The starting design is an 80-residue helical minibinder, modelled with its first and third helices against a nucleotidyltransferase from Ignavibacterium album.

Target sequence: MKIDKEYILKFLRHNKNFLRKEFGVTEISLFGSFARGEETEDSDIDLFVDMPPDLHKLLSLIEFLENNLKRKIDIVRNREYLKQRLVRRIQEEKISA

Starting binder sequence: SVAEFRYEVASLGNQIRAADPEEREKLIKKLGKYLKKNAKRRILEFLKRVVKQAPDIKDPKTLKKVKKELKKAIKRVKNQ

Co-folded model of the target and the binder:
């Protein structure tokens, strides 16, 4: 099955209340190759996430998403000490769920 | 168990993130000792993820020390 940005965004939007309740996710956006429409069969799904700084919840969120989307998930949690170059790239290409 | 290992590493990471400066060094030593004693090959992928997602630590020195301990554990597991 081919997964694209529309599939991913639909899934995230459909599960928004669950993501908030279980993991404290208040905002979640797609970025990277999927957001640009440049993904390959081996591409990770890159997500930019507002959530509490809790390593247990973060790793559990990754597990949940990988189990459901069947792709490796790479999360960047929105936080104060991110590199400026990374933040700029994410803001330019992100698509909010 | 693997579950206990994952829980303890995540818990120690969160404690280090929240710690006062004087507690950080103790917790980093505790993490290093725990990893030395408990890291095993079957958890290698979890450790790699923890390094990538390292605790949100605003102090670059502390973050570097935490990543160093995790990378040492990965190297030991790879050499088993």
């Amino acid at each position: 099955m081919k997964i694209d940005k529309e599939y991913i965004l639909k899934f995230l939007r459909h599960n928004k209340n669950f993501l908030r309740k279980e993991f404290g996710v208040t905002e979640i956006s797609l970025f990277g190759s999927f957001a640009r429409g440049e993904e390959t069969e081996d591409s990770d799904i890159d997500l930019f996430v507002d959530m509490p700084p809790d390593l247990h919840k973060l790793l559990s969120l990754i597990e949940f998403l990988e189990n459901n989307l069947k792709r490796k998930i790479d999360i960047v949690r929105n936080r104060e000490y991110l590199k400026q170059r990374l933040v700029r790239r994410i803001q330019e290409e992100k698509i909010s769920a | 168990s693997v579950a206990e290992f994952r829980y303890e590493v995540a818990s120690l990471g969160n404690q280090i993130r929240a710690a006062d400066p004087e507690e950080r060094e103790k917790l980093i030593k505790k993490l290093g000792k725990y990893l030395k004693k408990n890291a095993k090959r079957r958890i290698l992928e979890f450790l790699k993820r923890v390094v990538k997602q390292a605790p949100d630590i605003k102090d670059p020195k502390t973050l570097k020390k935490v990543k160093k301990e995790l990378k040492k554990a990965i190297k030991r597991v790879k050499n088993q």

On the binder's first helix, Tyr7, Ala10, Ser11, Asn14 and Arg17 cover the target from Pro53 to His56, and Arg6 pairs with target Glu63. On the third helix, Phe46, Arg49 and Gln53 meet the target's hydrophobic Leu58, Leu59 and Ile62. Salt bridges join binder Arg49 to target Glu66, binder Lys52 to target Asp74, and binder Asp56 to target Arg77 and Arg79. All structures and outcomes here come from computation, not experiment. Each step is compared with the parent sequence, the best design so far.

Step 1 changes aspartate 20 to asparagine and aspartate 56 to asparagine. The variant is predicted to bind far less strongly than the parent sequence. Binder Asp20 lies in a loop with no stable contact, whereas Asp56 pairs with two target arginines. Losing that charge may matter, but the variant cannot be placed reliably, and neither mutation is isolated.

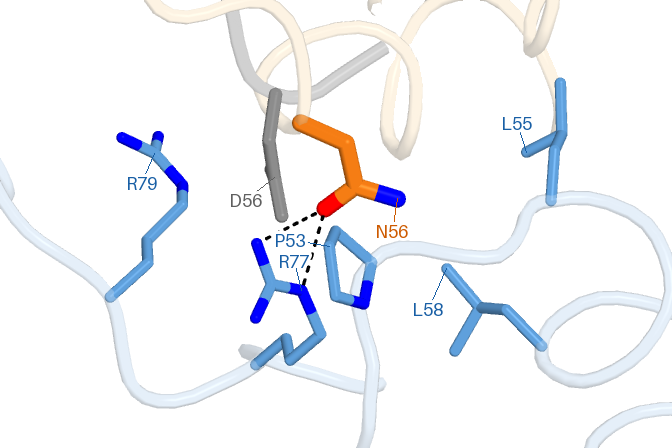
Aspartate 56 to asparagine, with the old side chain gray, the new one orange, and target residues including Pro53, Arg77 and Arg79 blue. Each close-up shows one of several predicted models, with close polar atoms joined by dashes; the text goes by what most predictions agree on, which may be fewer bonds.

Step 2 changes serine 11 to aspartate and aspartate 56 to asparagine. There is reason to expect much weaker binding. In the parent sequence, the Ser11 backbone hydrogen-bonds to target His56; the variant has no trustworthy bound model. Both steps share Asn56, but each has another mutation that could contribute.

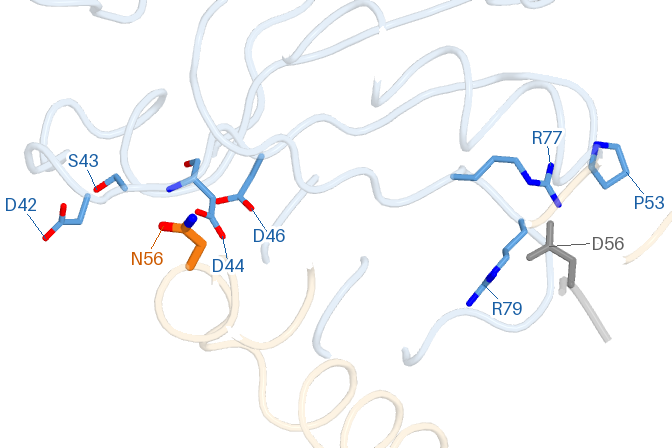
Aspartate 56 to asparagine, overlaid on the earlier pose near target Asp44, Arg77 and Arg79.

Step 3 changes aspartate 56 to glutamine and lysine 58 to phenylalanine. Predicted binding goes up, and both mutations carry forward. Binder Gln56 trades the salt bridges for hydrogen bonds to target Arg79 and the backbone of Ile75 and Arg77, while Phe58 gives up the lysine's contact with target Tyr81. Binder Ile57 now reaches target Pro53 and Asp54. An amide both donates and accepts hydrogen bonds, which plausibly suits this target strand, though the credit cannot be divided.

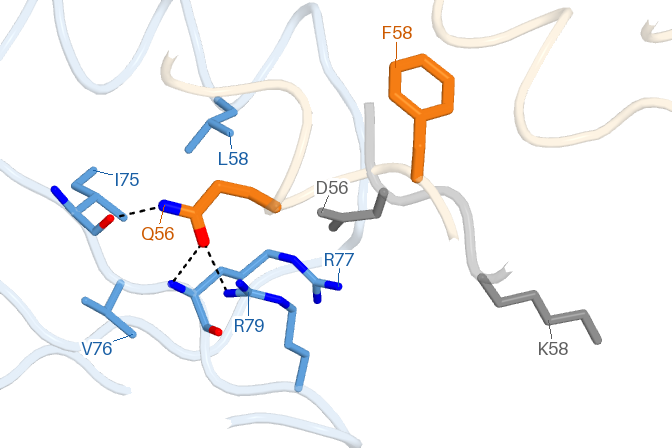
Aspartate 56 to glutamine and lysine 58 to phenylalanine, with the old binder overlaid on the new pose near target Ile75, Arg77 and Arg79.

Step 4 changes tyrosine 7 to serine and glutamine 53 to phenylalanine. This variant is modelled as binding much less strongly. Binder Ser7 no longer reaches target His56, and Ser11 loses its hydrogen bond there. Binder Phe53 keeps target Ile62 but loses Leu58 and Leu59, so both helices appear to loosen.

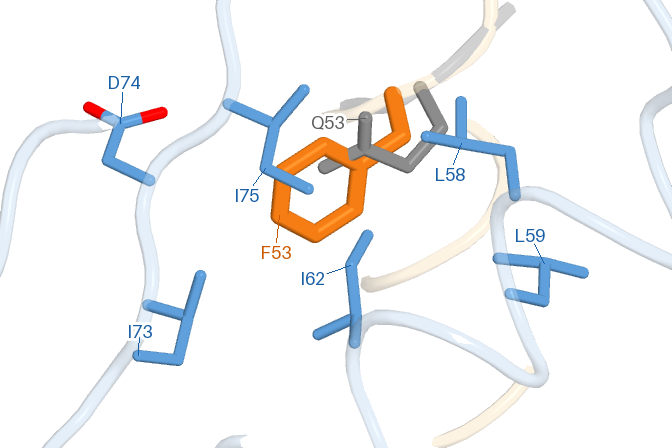
Glutamine 53 to phenylalanine, beside target Leu58, Leu59 and Ile62.

Step 5 changes glutamine 56 to asparagine and lysine 61 to glutamate. Stronger binding is expected, and this becomes the parent sequence. Binder Asn56 keeps the glutamine's hydrogen bonds and also touches target Val76. Position 61, on the binder's fourth helix, has no lasting contact either way. Given steps 1 and 2, the value of Asn56 seems to depend on the accompanying sequence.

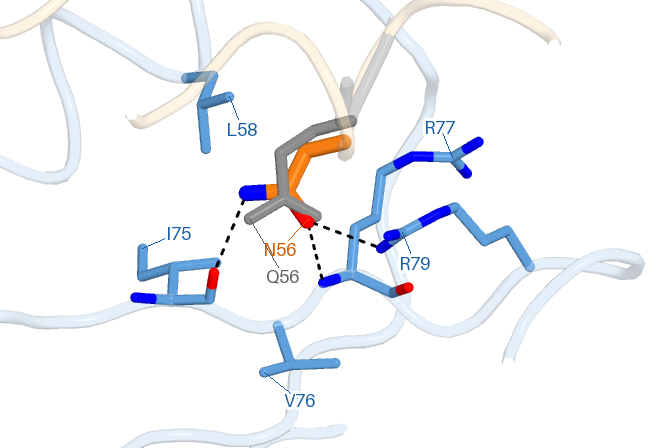
Glutamine 56 to asparagine, beside target Ile75, Val76, Arg77 and Arg79.

Step 6 changes glutamine 53 to glutamate. Computed binding goes down, and the mutation is dropped. Binder Glu53 still rests against target Leu58 and Ile62, while binder Arg6 loses its salt bridge to Glu63. The shape barely changes, so the likely cost is holding a charge against a hydrophobic surface.

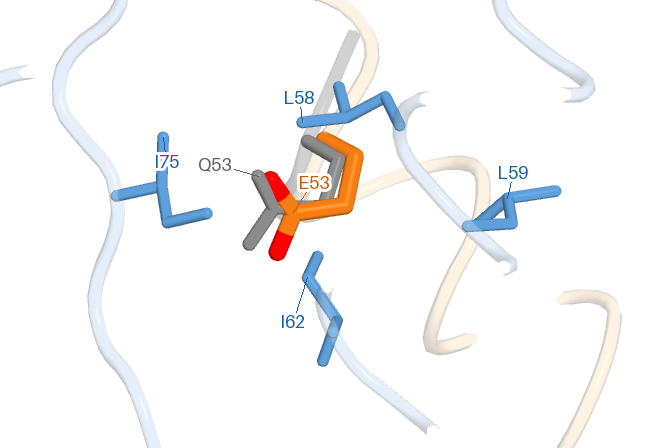
Glutamine 53 to glutamate, with target Leu58, Leu59, Ile62 and Ile75.

Step 7 changes tyrosine 7 to leucine and phenylalanine 46 to isoleucine. The variant is predicted to bind about as strongly as the parent sequence, which stays. Binder Leu7 still covers target His56, although the Ser11 hydrogen bond goes. Binder Ile46 loses target Leu59 as Arg6 picks it up, so gains and losses may cancel.

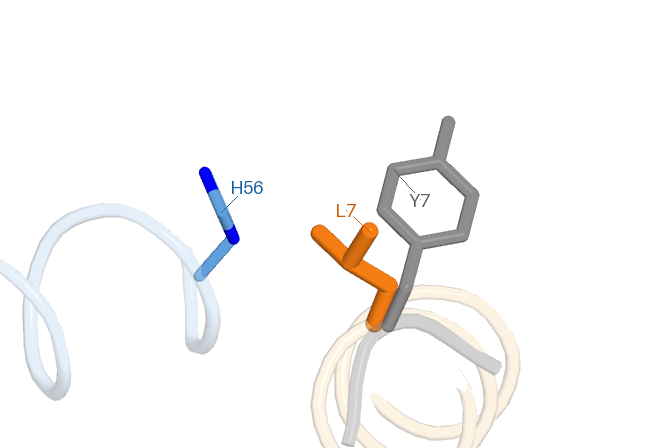
Tyrosine 7 to leucine, beside target His56.

Step 8 changes tyrosine 7 to glutamine and aspartate 59 to leucine. The pair is expected to weaken binding greatly and is discarded. Binder Tyr7 and Asp59 lie against target His56 and Tyr81 respectively, but the variant's placement is too uncertain to show which change matters.

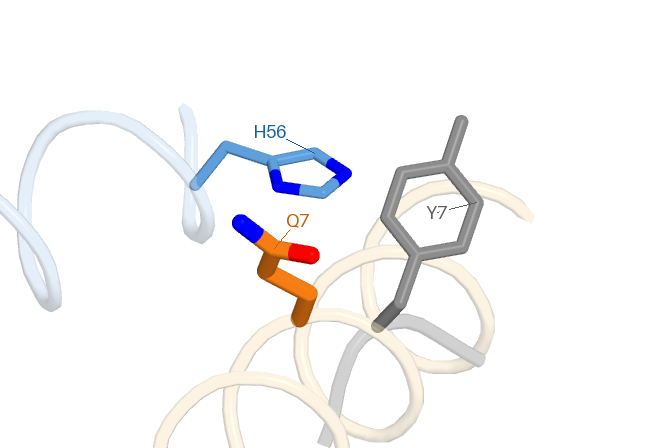
Tyrosine 7 to glutamine, beside target His56.

Step 9 changes arginine 49 to serine and asparagine 56 to arginine. Predicted binding falls sharply, and no dependable complex emerges. Serine cannot reproduce binder Arg49's salt bridge to target Glu66, and Arg56 would bring bulk and positive charge toward target Arg77 and Arg79. Either could account for the loss.

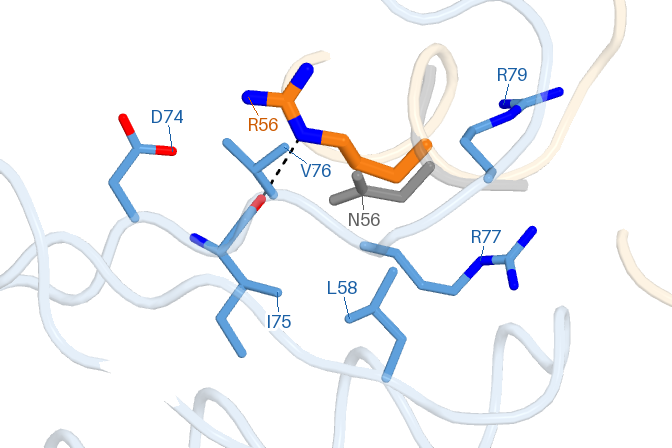
Asparagine 56 to arginine, with target Ile75, Arg77 and Arg79.

Step 10 changes asparagine 14 to aspartate and glutamine 53 to arginine. The variant is computed to bind far less strongly. Binder Asp14 replaces a hydrogen bond to target Asp54 with a close pairing of negative charges. Binder Arg53 gains a salt bridge to target Asp74 but leaves Leu58. Repulsion and lost packing probably outweigh the new bridge.

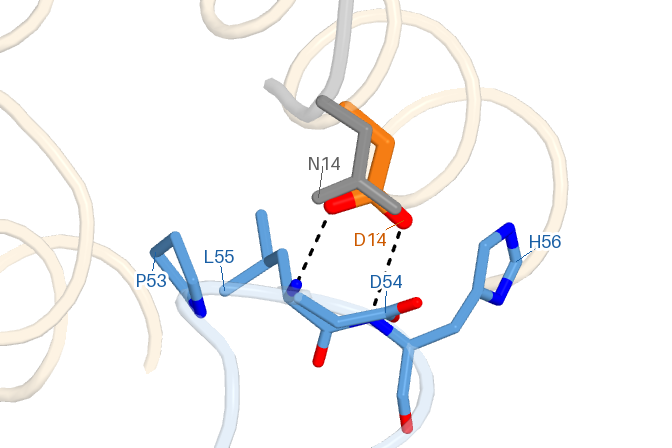
Asparagine 14 to aspartate, with target Pro53, Asp54, Leu55 and His56.

Step 11 changes alanine 10 to leucine. Weaker binding is expected, so alanine stays. Binder Leu10 touches target Leu59 as well as Leu55 and His56, but binder Ser11 and Arg17 lose their hydrogen bonds. The larger side chain may shift the first helix out of its close fit.

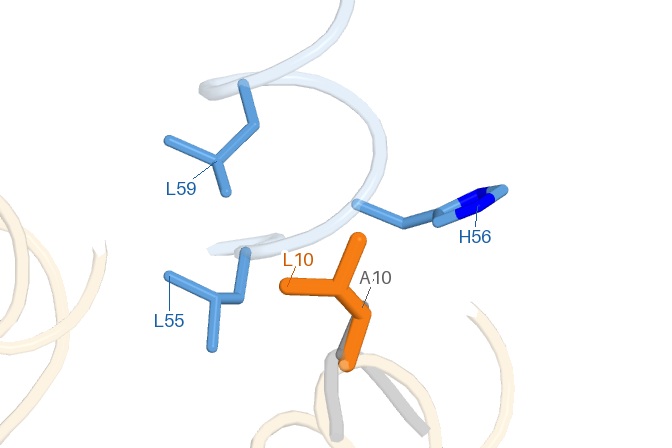
Alanine 10 to leucine, beside target Leu55, His56 and Leu59.

Step 12 changes arginine 49 to leucine and phenylalanine 58 to methionine. Modelled binding drops steeply. Binder Leu49 retains target Leu59 but loses Ile62 and the Glu66 salt bridge, and binder Ile57 also loses packing. Binder Phe58 only grazes target Tyr81 and Met58 makes no lasting contact, so position 49 is the likelier cause.

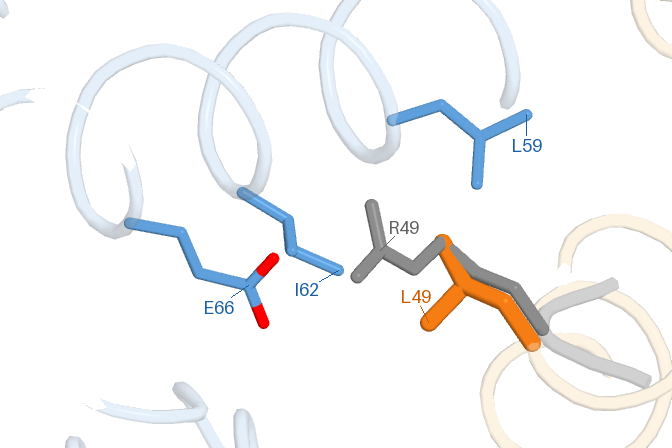
Arginine 49 to leucine, with target Leu59, Ile62 and Glu66.

Step 13 changes proline 55 to methionine and phenylalanine 58 to arginine. The variant is predicted to bind much less strongly, with no well-defined bound position. Binder Pro55 hydrogen-bonds through its backbone to target Arg79. Losing its rigidity, or adding positive charge near the target's arginines, might unsettle this end of the helix.

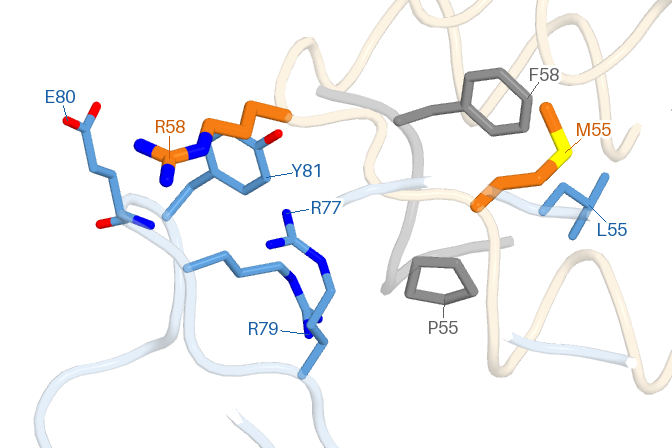
Proline 55 to methionine and phenylalanine 58 to arginine, overlaid on the earlier pose near target Arg77, Arg79 and Tyr81.

Step 14 changes tyrosine 7 to alanine and arginine 17 to valine. There is reason to expect weaker binding, and neither is kept. Binder Ala7 and Ser11 lose hold of target His56. Binder Val17 still touches target Pro53, but its side chain cannot hydrogen-bond to that backbone. Both losses may loosen the first helix.

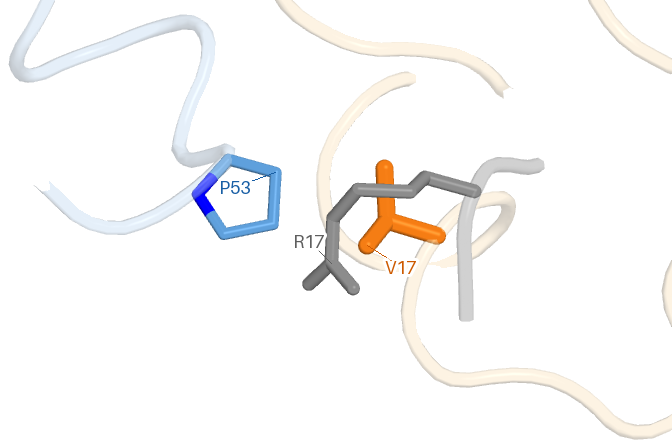
Arginine 17 to valine, beside target Pro53.

Step 15 changes aspartate 59 to methionine. Predicted binding rises, and the mutation joins the parent sequence. This binder loop position touches target Tyr81 before and after, but a flexible, nonpolar side chain probably suits the aromatic ring better than a carboxylate. Elsewhere, binder Val50 gains target Leu59, while Arg6 loses its salt bridge and Arg17 its hydrogen bond.

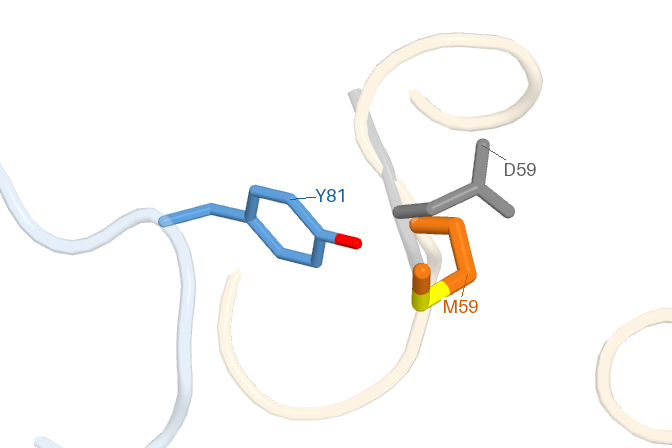
Aspartate 59 to methionine, beside target Tyr81.

Step 16 changes asparagine 14 to leucine. The variant is modelled as binding far less strongly and cannot be positioned with confidence. Binder Asn14 hydrogen-bonds to target Asp54 and the Leu55 backbone. Leucine is similar in size but offers neither bond, suggesting that this site needs the polar amide.

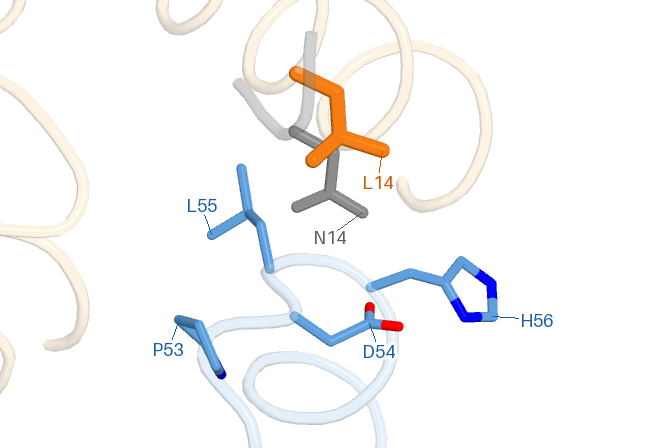
Asparagine 14 to leucine, with target Pro53, Asp54, Leu55 and His56.

Step 17 changes isoleucine 57 to phenylalanine. The mutation is expected to weaken binding and is set aside. Binder Phe57 keeps target Pro53, Asp54 and Leu55 but loses Leu58. Binder Asn14 and Asn56 also lose packing, although the Arg6 salt bridge returns. The flat ring seems to fit less well than branched isoleucine.

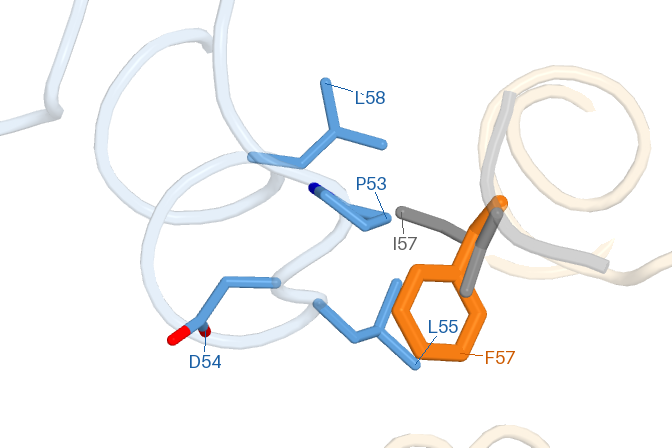
Isoleucine 57 to phenylalanine, with target Pro53, Asp54, Leu55 and Leu58.

The best design comes from step 15 and is predicted to bind far more strongly than the start. It carries aspartate 56 to asparagine, lysine 58 to phenylalanine, aspartate 59 to methionine and lysine 61 to glutamate.

Final binder sequence: SVAEFRYEVASLGNQIRAADPEEREKLIKKLGKYLKKNAKRRILEFLKRVVKQAPNIFMPETLKKVKKELKKAIKRVKNQ

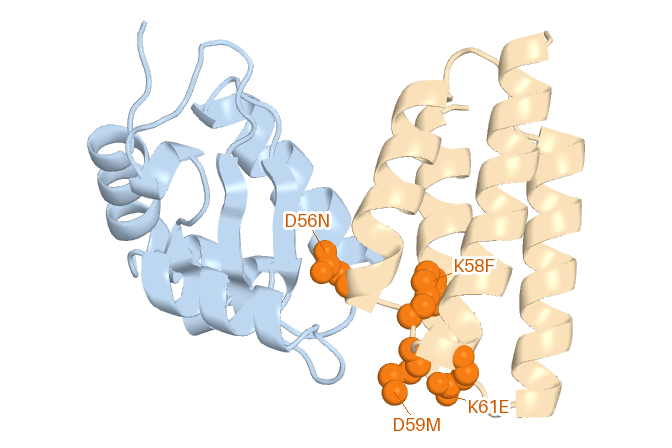
The final complex, with the target pale blue, the binder pale orange, and side chains that differ from the start as orange spheres.

On the binder's first helix, the predictions favor asparagine at 14 to hydrogen-bond with target Asp54 and Leu55, a small residue at 10, and tyrosine or perhaps leucine at 7 to cover target His56. On the third helix, they favor arginine at 49 to span the hydrophobic patch and reach target Glu66, neutral glutamine at 53, and isoleucine at 57. They also favor an amide at binder position 56, next to a retained Pro55, to pair with the backbone of target Ile75 and Arg77, and methionine at 59 against target Tyr81. The evidence for binder positions 7, 49, 55 and 56 comes only from paired mutations, as does that for Phe58 and Glu61, which have no clear interface role.

The predictions argue against negative charge at binder position 53 and probably 14, leucine at 10 or 14, and phenylalanine at 57. Added hydrophobic bulk appears useful only where it leaves the close fit and the hydrogen bonds of binder Asn14 and Asn56 intact.